Client: The target is an SGNH hydrolase-type esterase domain-containing protein from Candidatus Rokubacteria bacterium.

Target sequence: MTAEQMIAGLKQLAVRARTAGIKIFGGTLLPFENETFLPGAWTPAREKTRQAVNEWIREGGAFDAVIDFDQALRDPEHPTSMVPAYDCGDHLHPGDLGYTKMGDAIELKLFE

Starting minibinder: LSAFNSDEGLGLKLVYKLDYDDPKLTLKEFFRKVFKEISDLVINNDLIPGTFRYVIARFKGEDYVVVFYVDGKRAPGLSIAKLPN

Structure prediction before any mutation:
Amino acid sequence: MTAEQMIAGLKQLAVRARTAGIKIFGGTLLPFENETFLPGAWTPAREKTRQAVNEWIREGGAFDAVIDFDQALRDPEHPTSMVPAYDCGDHLHPGDLGYTKMGDAIELKLFE
Amino acid sequence: LSAFNSDEGLGLKLVYKLDYDDPKLTLKEFFRKVFKEISDLVINNDLIPGTFRYVIARFKGEDYVVVFYVDGKRAPGLSIAKLPN
Repeated sequence: MTAEQMIAGLKQLAVRARTAGIKIFGGTLLPFENETFLPGAWTPAREKTRQAVNEWIREGGAFDAVIDFDQALRDPEHPTSMVPAYDCGDHLHPGDLGYTKMGDAIELKLFE
Repeated sequence: LSAFNSDEGLGLKLVYKLDYDDPKLTLKEFFRKVFKEISDLVINNDLIPGTFRYVIARFKGEDYVVVFYVDGKRAPGLSIAKLPN
């Protein structure tokens, strides 16, 4: 899937919510580099796609607010991967601490 | 609700309705449970890649919609809405 296809879907989602008078918040995409678990599943091209979608989510203005899951969980030393402690061990899905950090990334004022 | 429940265009499909009635649960813990449920759902099912799906989850009388994008065994994009009463 291309960045354009995903962005078009997210734009349509935002339009549907706005038309219904519903606030909607966009979450950025988590990193998923994993050469040992799913060889070839991550590629530089797929990383560029993720970065393009995240830039659009952060800057595109389509959502009522942005929940920056990517920033919250990514490893500053290797930002194409999660902090190891947040990883369930497969380099693809968060573990328990990772899900806790995702919940913490949500500003509760958004729902007031 | 009809804003999200449509097969046309975006291809959104409801996957689950969840109801969390634990009075001790905080909103952050609620979202943690919903996100984990979505991950388990994607891992344990053969959802069509490149589609958007959603769950509706009720917490303390309020309905929340969490929309996710299916990318193999990942749900990398999460969008969150609180439905009006």

Consultant: Every structure and outcome here is a computed prediction, not a laboratory measurement.

Client: Suppose the first candidate swaps L to W at position 10. Would that upgrade binding?

Consultant: No, the prediction is more of a wash. In this binder loop, leucine lies against target G9, Q12 and L13. Tryptophan still hydrogen-bonds to Q12 but trades G9 and L13 for R16, while binder D71 gains a salt bridge to target R46. The changes may cancel out.

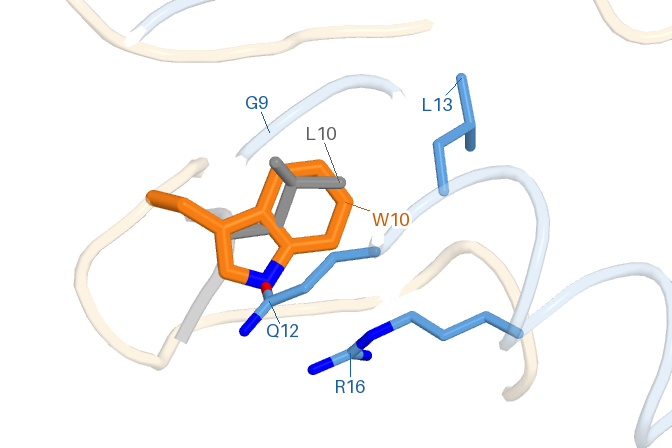
L to W at position 10, with the old side chain gray, the new one orange and target G9, Q12, L13 and R16 blue. Only one of the repeated predictions is pictured each time, with dashes for its possible hydrogen bonds; a bond that most other predictions lack is treated as absent in the text.

Client: True or false: S to D at position 39 changes binding very little.

Consultant: False; predicted binding improves, and this becomes the running best. Serine on the binder's helix hydrogen-bonds to target Y99. Aspartate keeps that bond and also rests against target H93 and Y99. Its carboxylate may be a better partner for these polar rings.

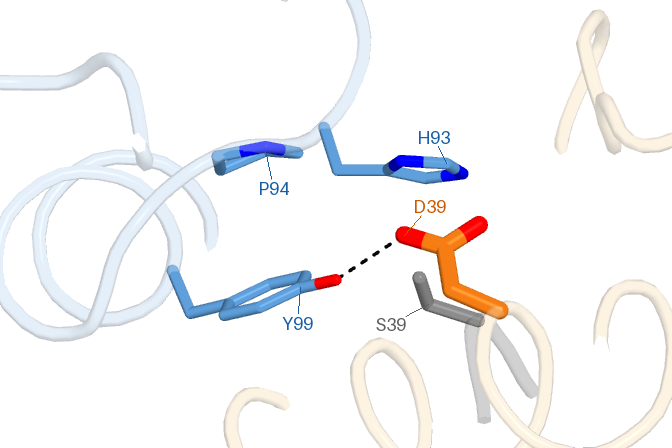
S to D at position 39, with target H93, P94 and Y99.

Client: With K to Y at position 36, does the binder hold on as well?

Consultant: Yes, just as well in the prediction, so lysine stays. Either helix residue leans on target Y99, and the ring finds no new partner.

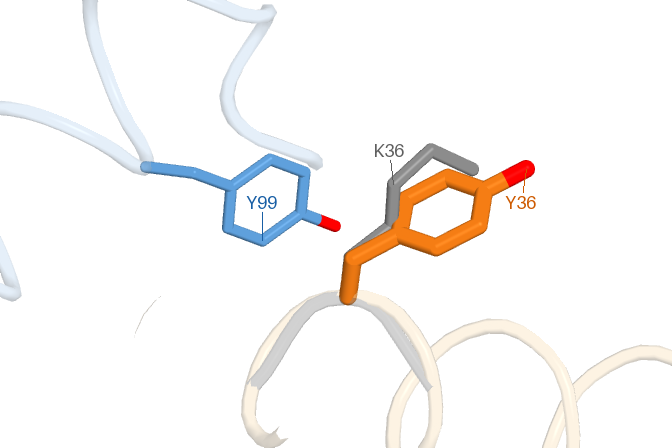
K to Y at position 36, with target Y99.

Client: What happens with P to S at position 76?

Consultant: Predicted binding stays put. The loop proline sits against target L29, which serine only grazes, while binder K73 picks up a backbone hydrogen bond to target H93. Proline stays.

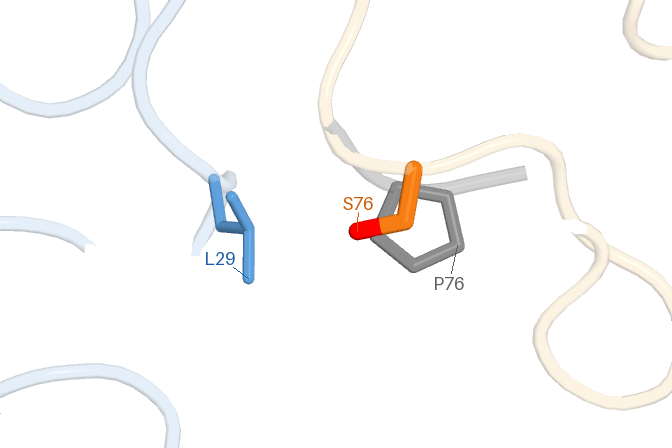
P to S at position 76, with target L29.

Client: Does A to P at position 3 sacrifice binding strength?

Consultant: No, predicted strength improves, and the mutation is carried forward. Alanine hardly reaches target R16 and A20, whereas proline settles against A20 and I22. Its nonpolar ring suits that patch and may also steady the binder's loop.

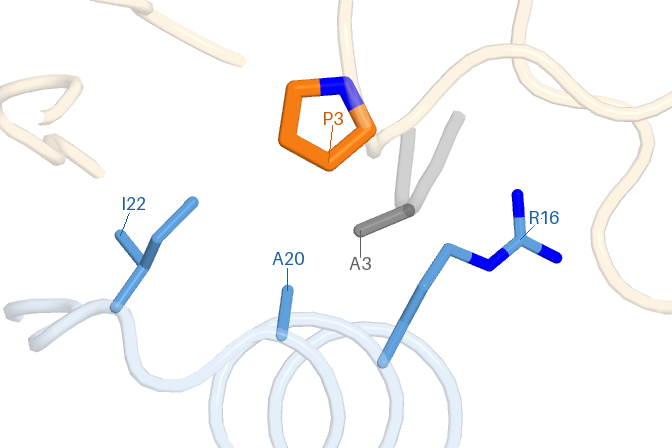
A to P at position 3, with target R16, A20 and I22.

Client: Would L to M at position 10 be an upgrade?

Consultant: No, it is modelled as a wash. Similarly hydrophobic, methionine repeats leucine's contacts with target G9, Q12 and L13. Binder S6 gains a hydrogen bond to target R16, but binder K28 loses one to target D104.

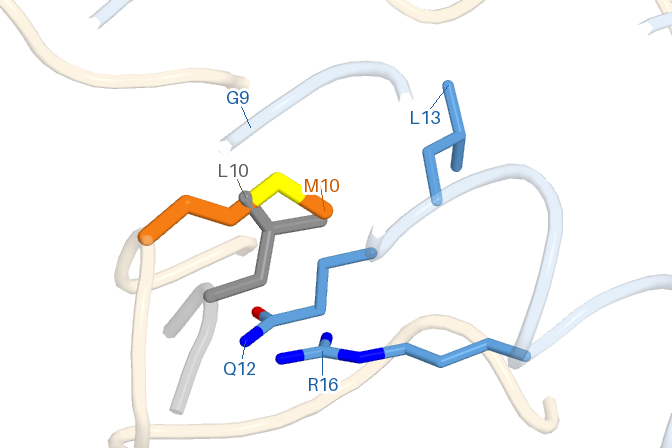
L to M at position 10, with target G9, Q12, L13 and R16.

Client: True or false: compared with the running best, F to Y at position 4 changes little.

Consultant: True, as predicted. The loop phenylalanine touches target L13, A17 and I22, while tyrosine lies against G9 instead, and binder P3 leaves target I22. The contacts don't explain why this rearrangement is tolerated.

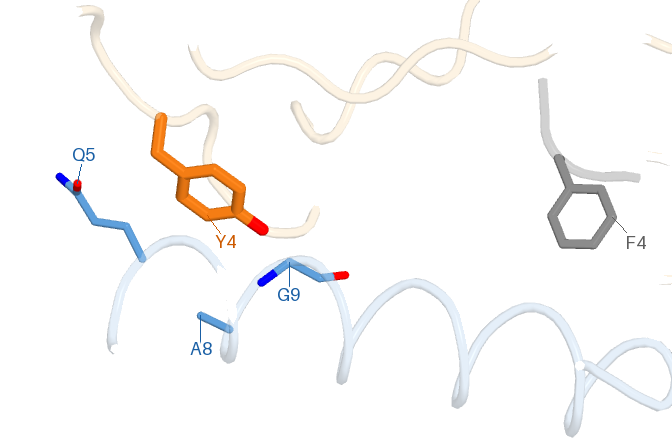
F to Y at position 4, with the old binder overlaid on the new pose beside target Q5, A8 and G9.

Client: Does the candidate with F to L at position 35 still hold on as well?

Consultant: Yes, it is expected to. From the helix, phenylalanine reaches target F69, Y99, M102 and I106. Leucine keeps only F69 and M102, but new hydrophobic contacts from binder F31 and I80 may compensate. Phenylalanine stays.

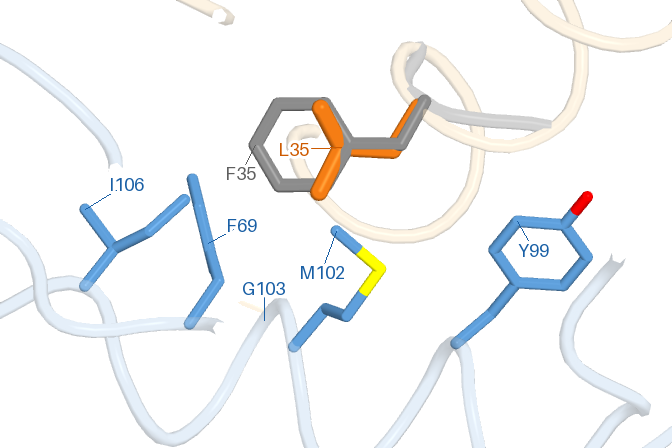
F to L at position 35, with target F69, Y99, M102, G103 and I106.

Client: What does V to A at position 67 do?

Consultant: Computed binding stays level. Both strand residues touch target L13, and binder S6 gains a hydrogen bond to target R16. The smaller side chain is tolerated but not kept.

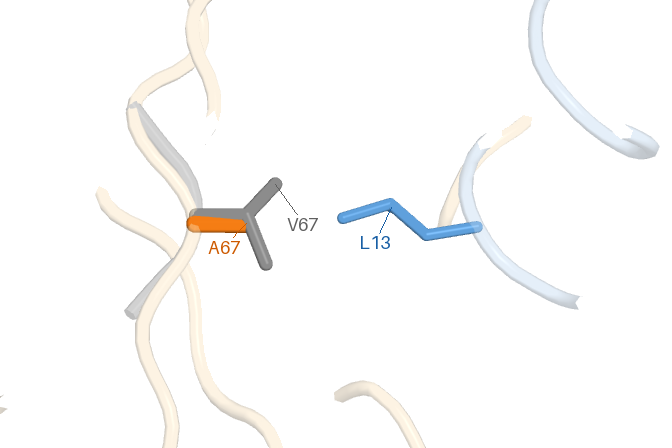
V to A at position 67, with target L13.

Client: Does V to L at position 67 sacrifice strength?

Consultant: No, predicted strength improves, giving a new running best. Leucine also touches target L13, and its longer reach may fill the space better. Binder P3 and S6 gain hydrogen bonds to target R16, while binder L10 loses one to target Q12. An S6 bond appeared with alanine too, so that alone is unlikely to explain the gain.

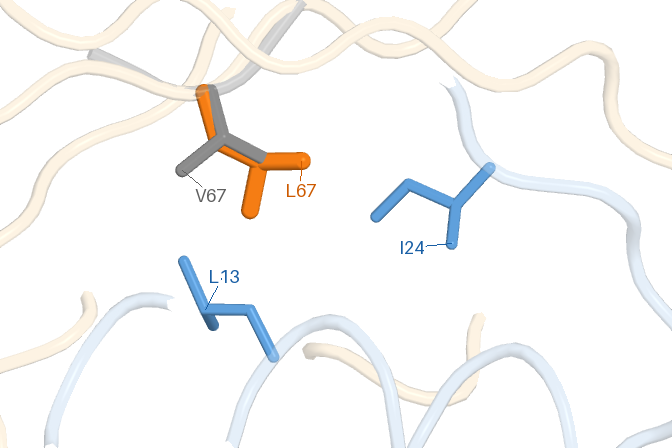
V to L at position 67, with target L13 and I24.

Client: Suppose someone swaps P to D at position 3. Is that an upgrade?

Consultant: No, a large predicted downgrade. Proline's contacts with target A20 and I22 and its backbone hydrogen bond to R16 vanish, leaving aspartate just brushing R16. Binder S6 and E8 lose contacts too. A charged, more flexible residue probably unsettles this loop.

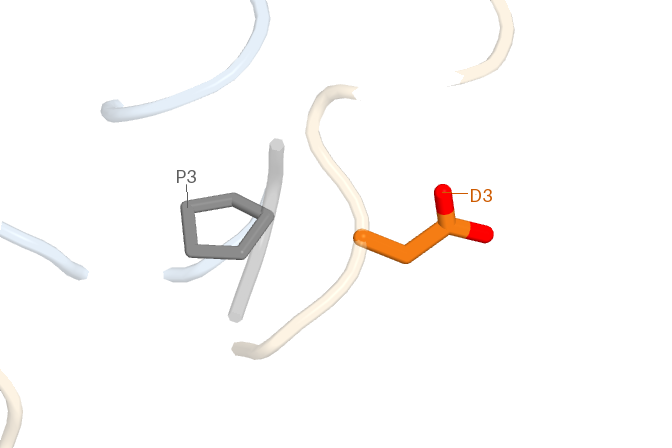
P to D at position 3, with the old binder overlaid on the new pose and no target residue near enough to draw.

Client: True or false: L to I at position 78 makes little difference.

Consultant: False; predicted binding deteriorates. Both loop residues make a backbone-to-backbone hydrogen bond with target G27 and touch F69, so the contacts don't explain it. Branching nearer the backbone may fit less comfortably.

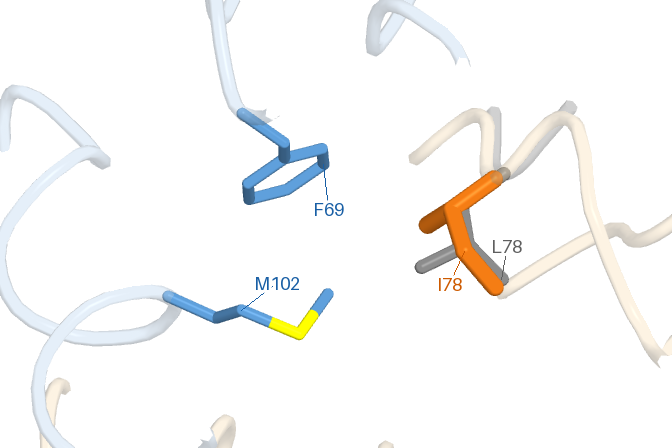
L to I at position 78, with target F69 and M102.

Client: With D to W at position 71, is the hold as good as before?

Consultant: Yes, just as good in the prediction. The loop aspartate skims target M1 and R46. Tryptophan lies against R46, and binder R74 no longer sits near that like charge, yet no clear benefit follows. Aspartate stays.

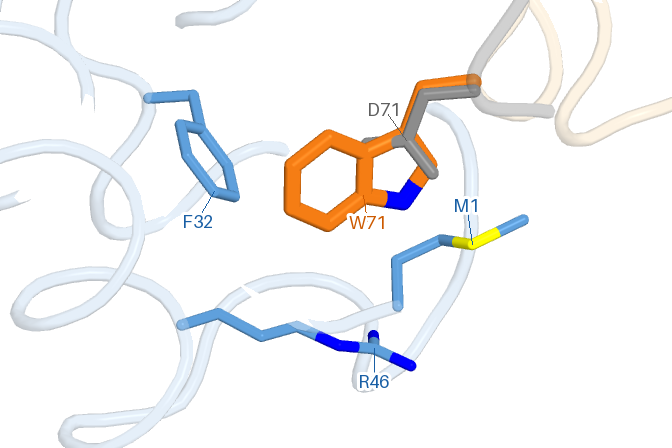
D to W at position 71, with target M1, F32 and R46.

Client: What happens with F to L at position 4?

Consultant: Predicted binding decreases. Leucine keeps target A17 but exchanges L13 for R16, and binder P3, S6 and E8 each lose a contact. Since tyrosine is tolerated in an earlier candidate, this loop may prefer an aromatic ring here.

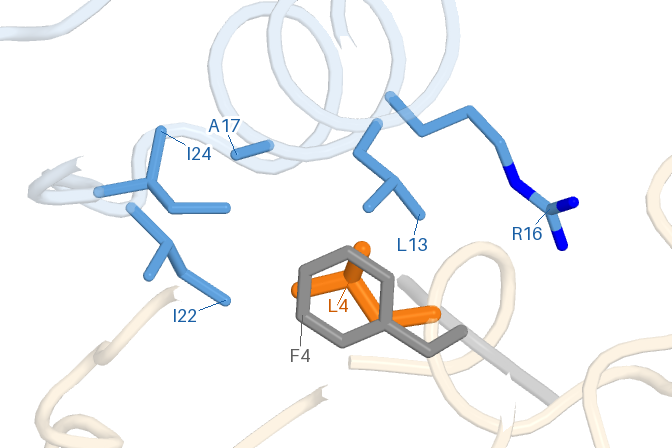
F to L at position 4, with target L13, R16, A17, I22 and I24.

Client: Does R to Q at position 74 cost any strength?

Consultant: No, modelled strength is preserved. The loop arginine touches target F32 and L92 but sits near positively charged R46. Glutamine keeps only L92, so relief from repulsion may offset lost packing. Arginine stays.

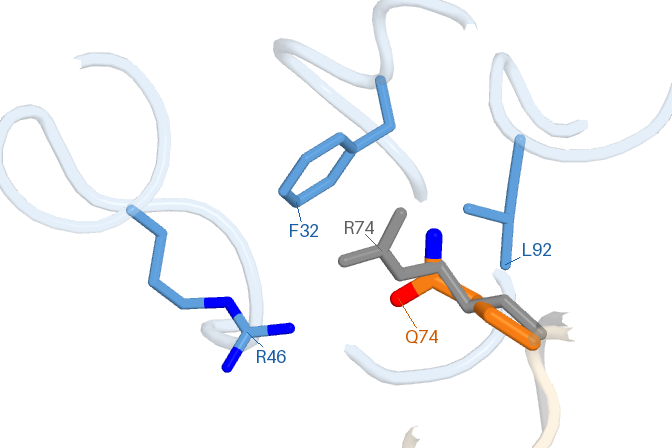
R to Q at position 74, with target F32, R46 and L92.

Client: Would K to D at position 28 be an upgrade?

Consultant: No, predicted binding falls sharply. Both helix residues touch target G103 and L108, but lysine also hydrogen-bonds to the backbone of target D104. Aspartate loses that bond and puts a negative charge beside D104, probably repelling it. Binder P3 and S6 also lose hydrogen bonds.

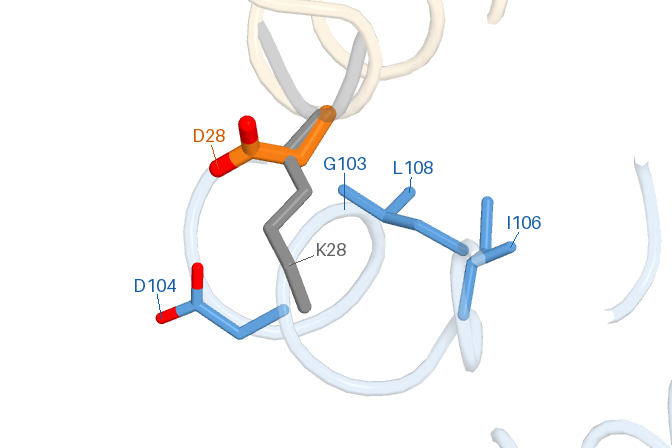
K to D at position 28, with target G103, D104, I106 and L108.

Client: True or false: L to R at position 12 changes binding very little.

Consultant: False; computed binding weakens. The loop leucine rests on target L13, whereas arginine finds no stable partner. Other contacts shift both ways, but losing that hydrophobic pairing is a plausible cause.

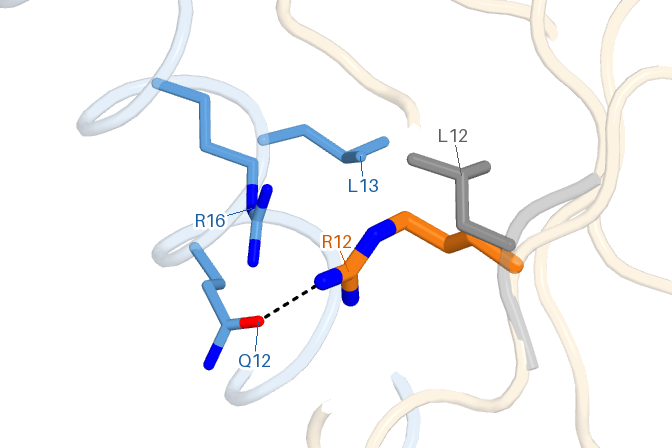
L to R at position 12, with target Q12, L13 and R16.

Client: Does the candidate with L to S at position 78 hold on as well?

Consultant: No, it is predicted to hold less well. The backbone bond to target G27 survives, but contact with F69 goes, and binder P76 leaves target M6. Together with isoleucine's result, this suggests that both hydrophobic bulk and shape matter.

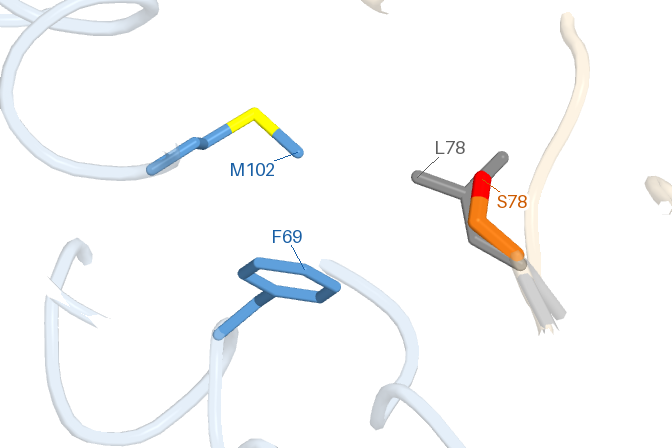
L to S at position 78, with target F69 and M102.

Client: What happens with R to Q at position 32?

Consultant: Predicted binding decreases. Both helix residues touch target Y99 and T100, so local contacts don't explain it. Binder K28 gains a salt bridge to target D104, but binder P3, S6 and E8 lose backbone hydrogen bonds. Arginine's charge may suit a target helix carrying D96 and D104.

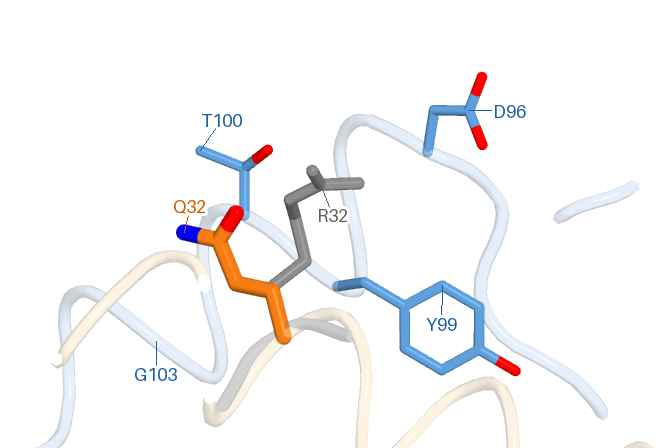
R to Q at position 32, with target D96, Y99, T100 and G103.

Client: Which design is best overall?

Consultant: The one combining S to D at position 39, A to P at position 3 and V to L at position 67. Its predicted binding is far better than the starting design's, and its interface is modelled with confidence.

Final sequence: LSPFNSDEGLGLKLVYKLDYDDPKLTLKEFFRKVFKEIDDLVINNDLIPGTFRYVIARFKGEDYVVLFYVDGKRAPGLSIAKLPN

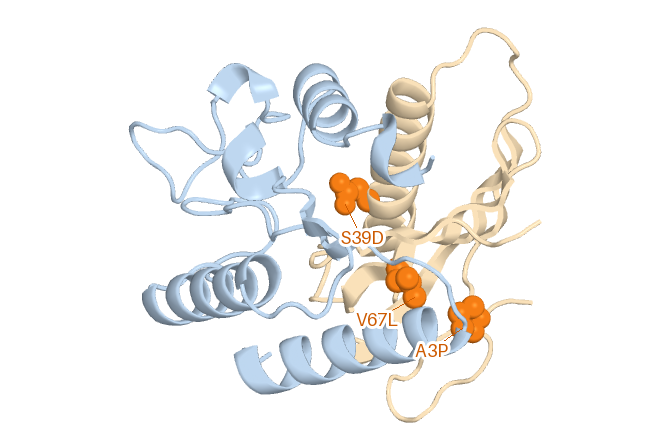
The final complex, with the target pale blue, the binder pale orange and the mutated side chains as orange spheres.

Client: What does this target want from a binder?

Consultant: Around target L13, A17, A20 and I22, the predictions favor nonpolar binder residues: proline at 3, an aromatic ring at 4, and leucine at 12 and 67. On the binder's helix, they favor lysine at 28 beside target D104, arginine at 32, and aspartate at 39 against target H93 and Y99, with F31 and F35 covering hydrophobic surface. Binder L78 and I80 pair their backbones with target G27 and F25, and leucine is the preferred side chain of those tried at 78.

Binder positions 10, 35, 36, 71, 74 and 76 tolerate the mutations tried, without predicted gain. The predictions argue most strongly against aspartate at 3 or 28, and also against leucine at 4, arginine at 12, glutamine at 32, and isoleucine or serine at 78.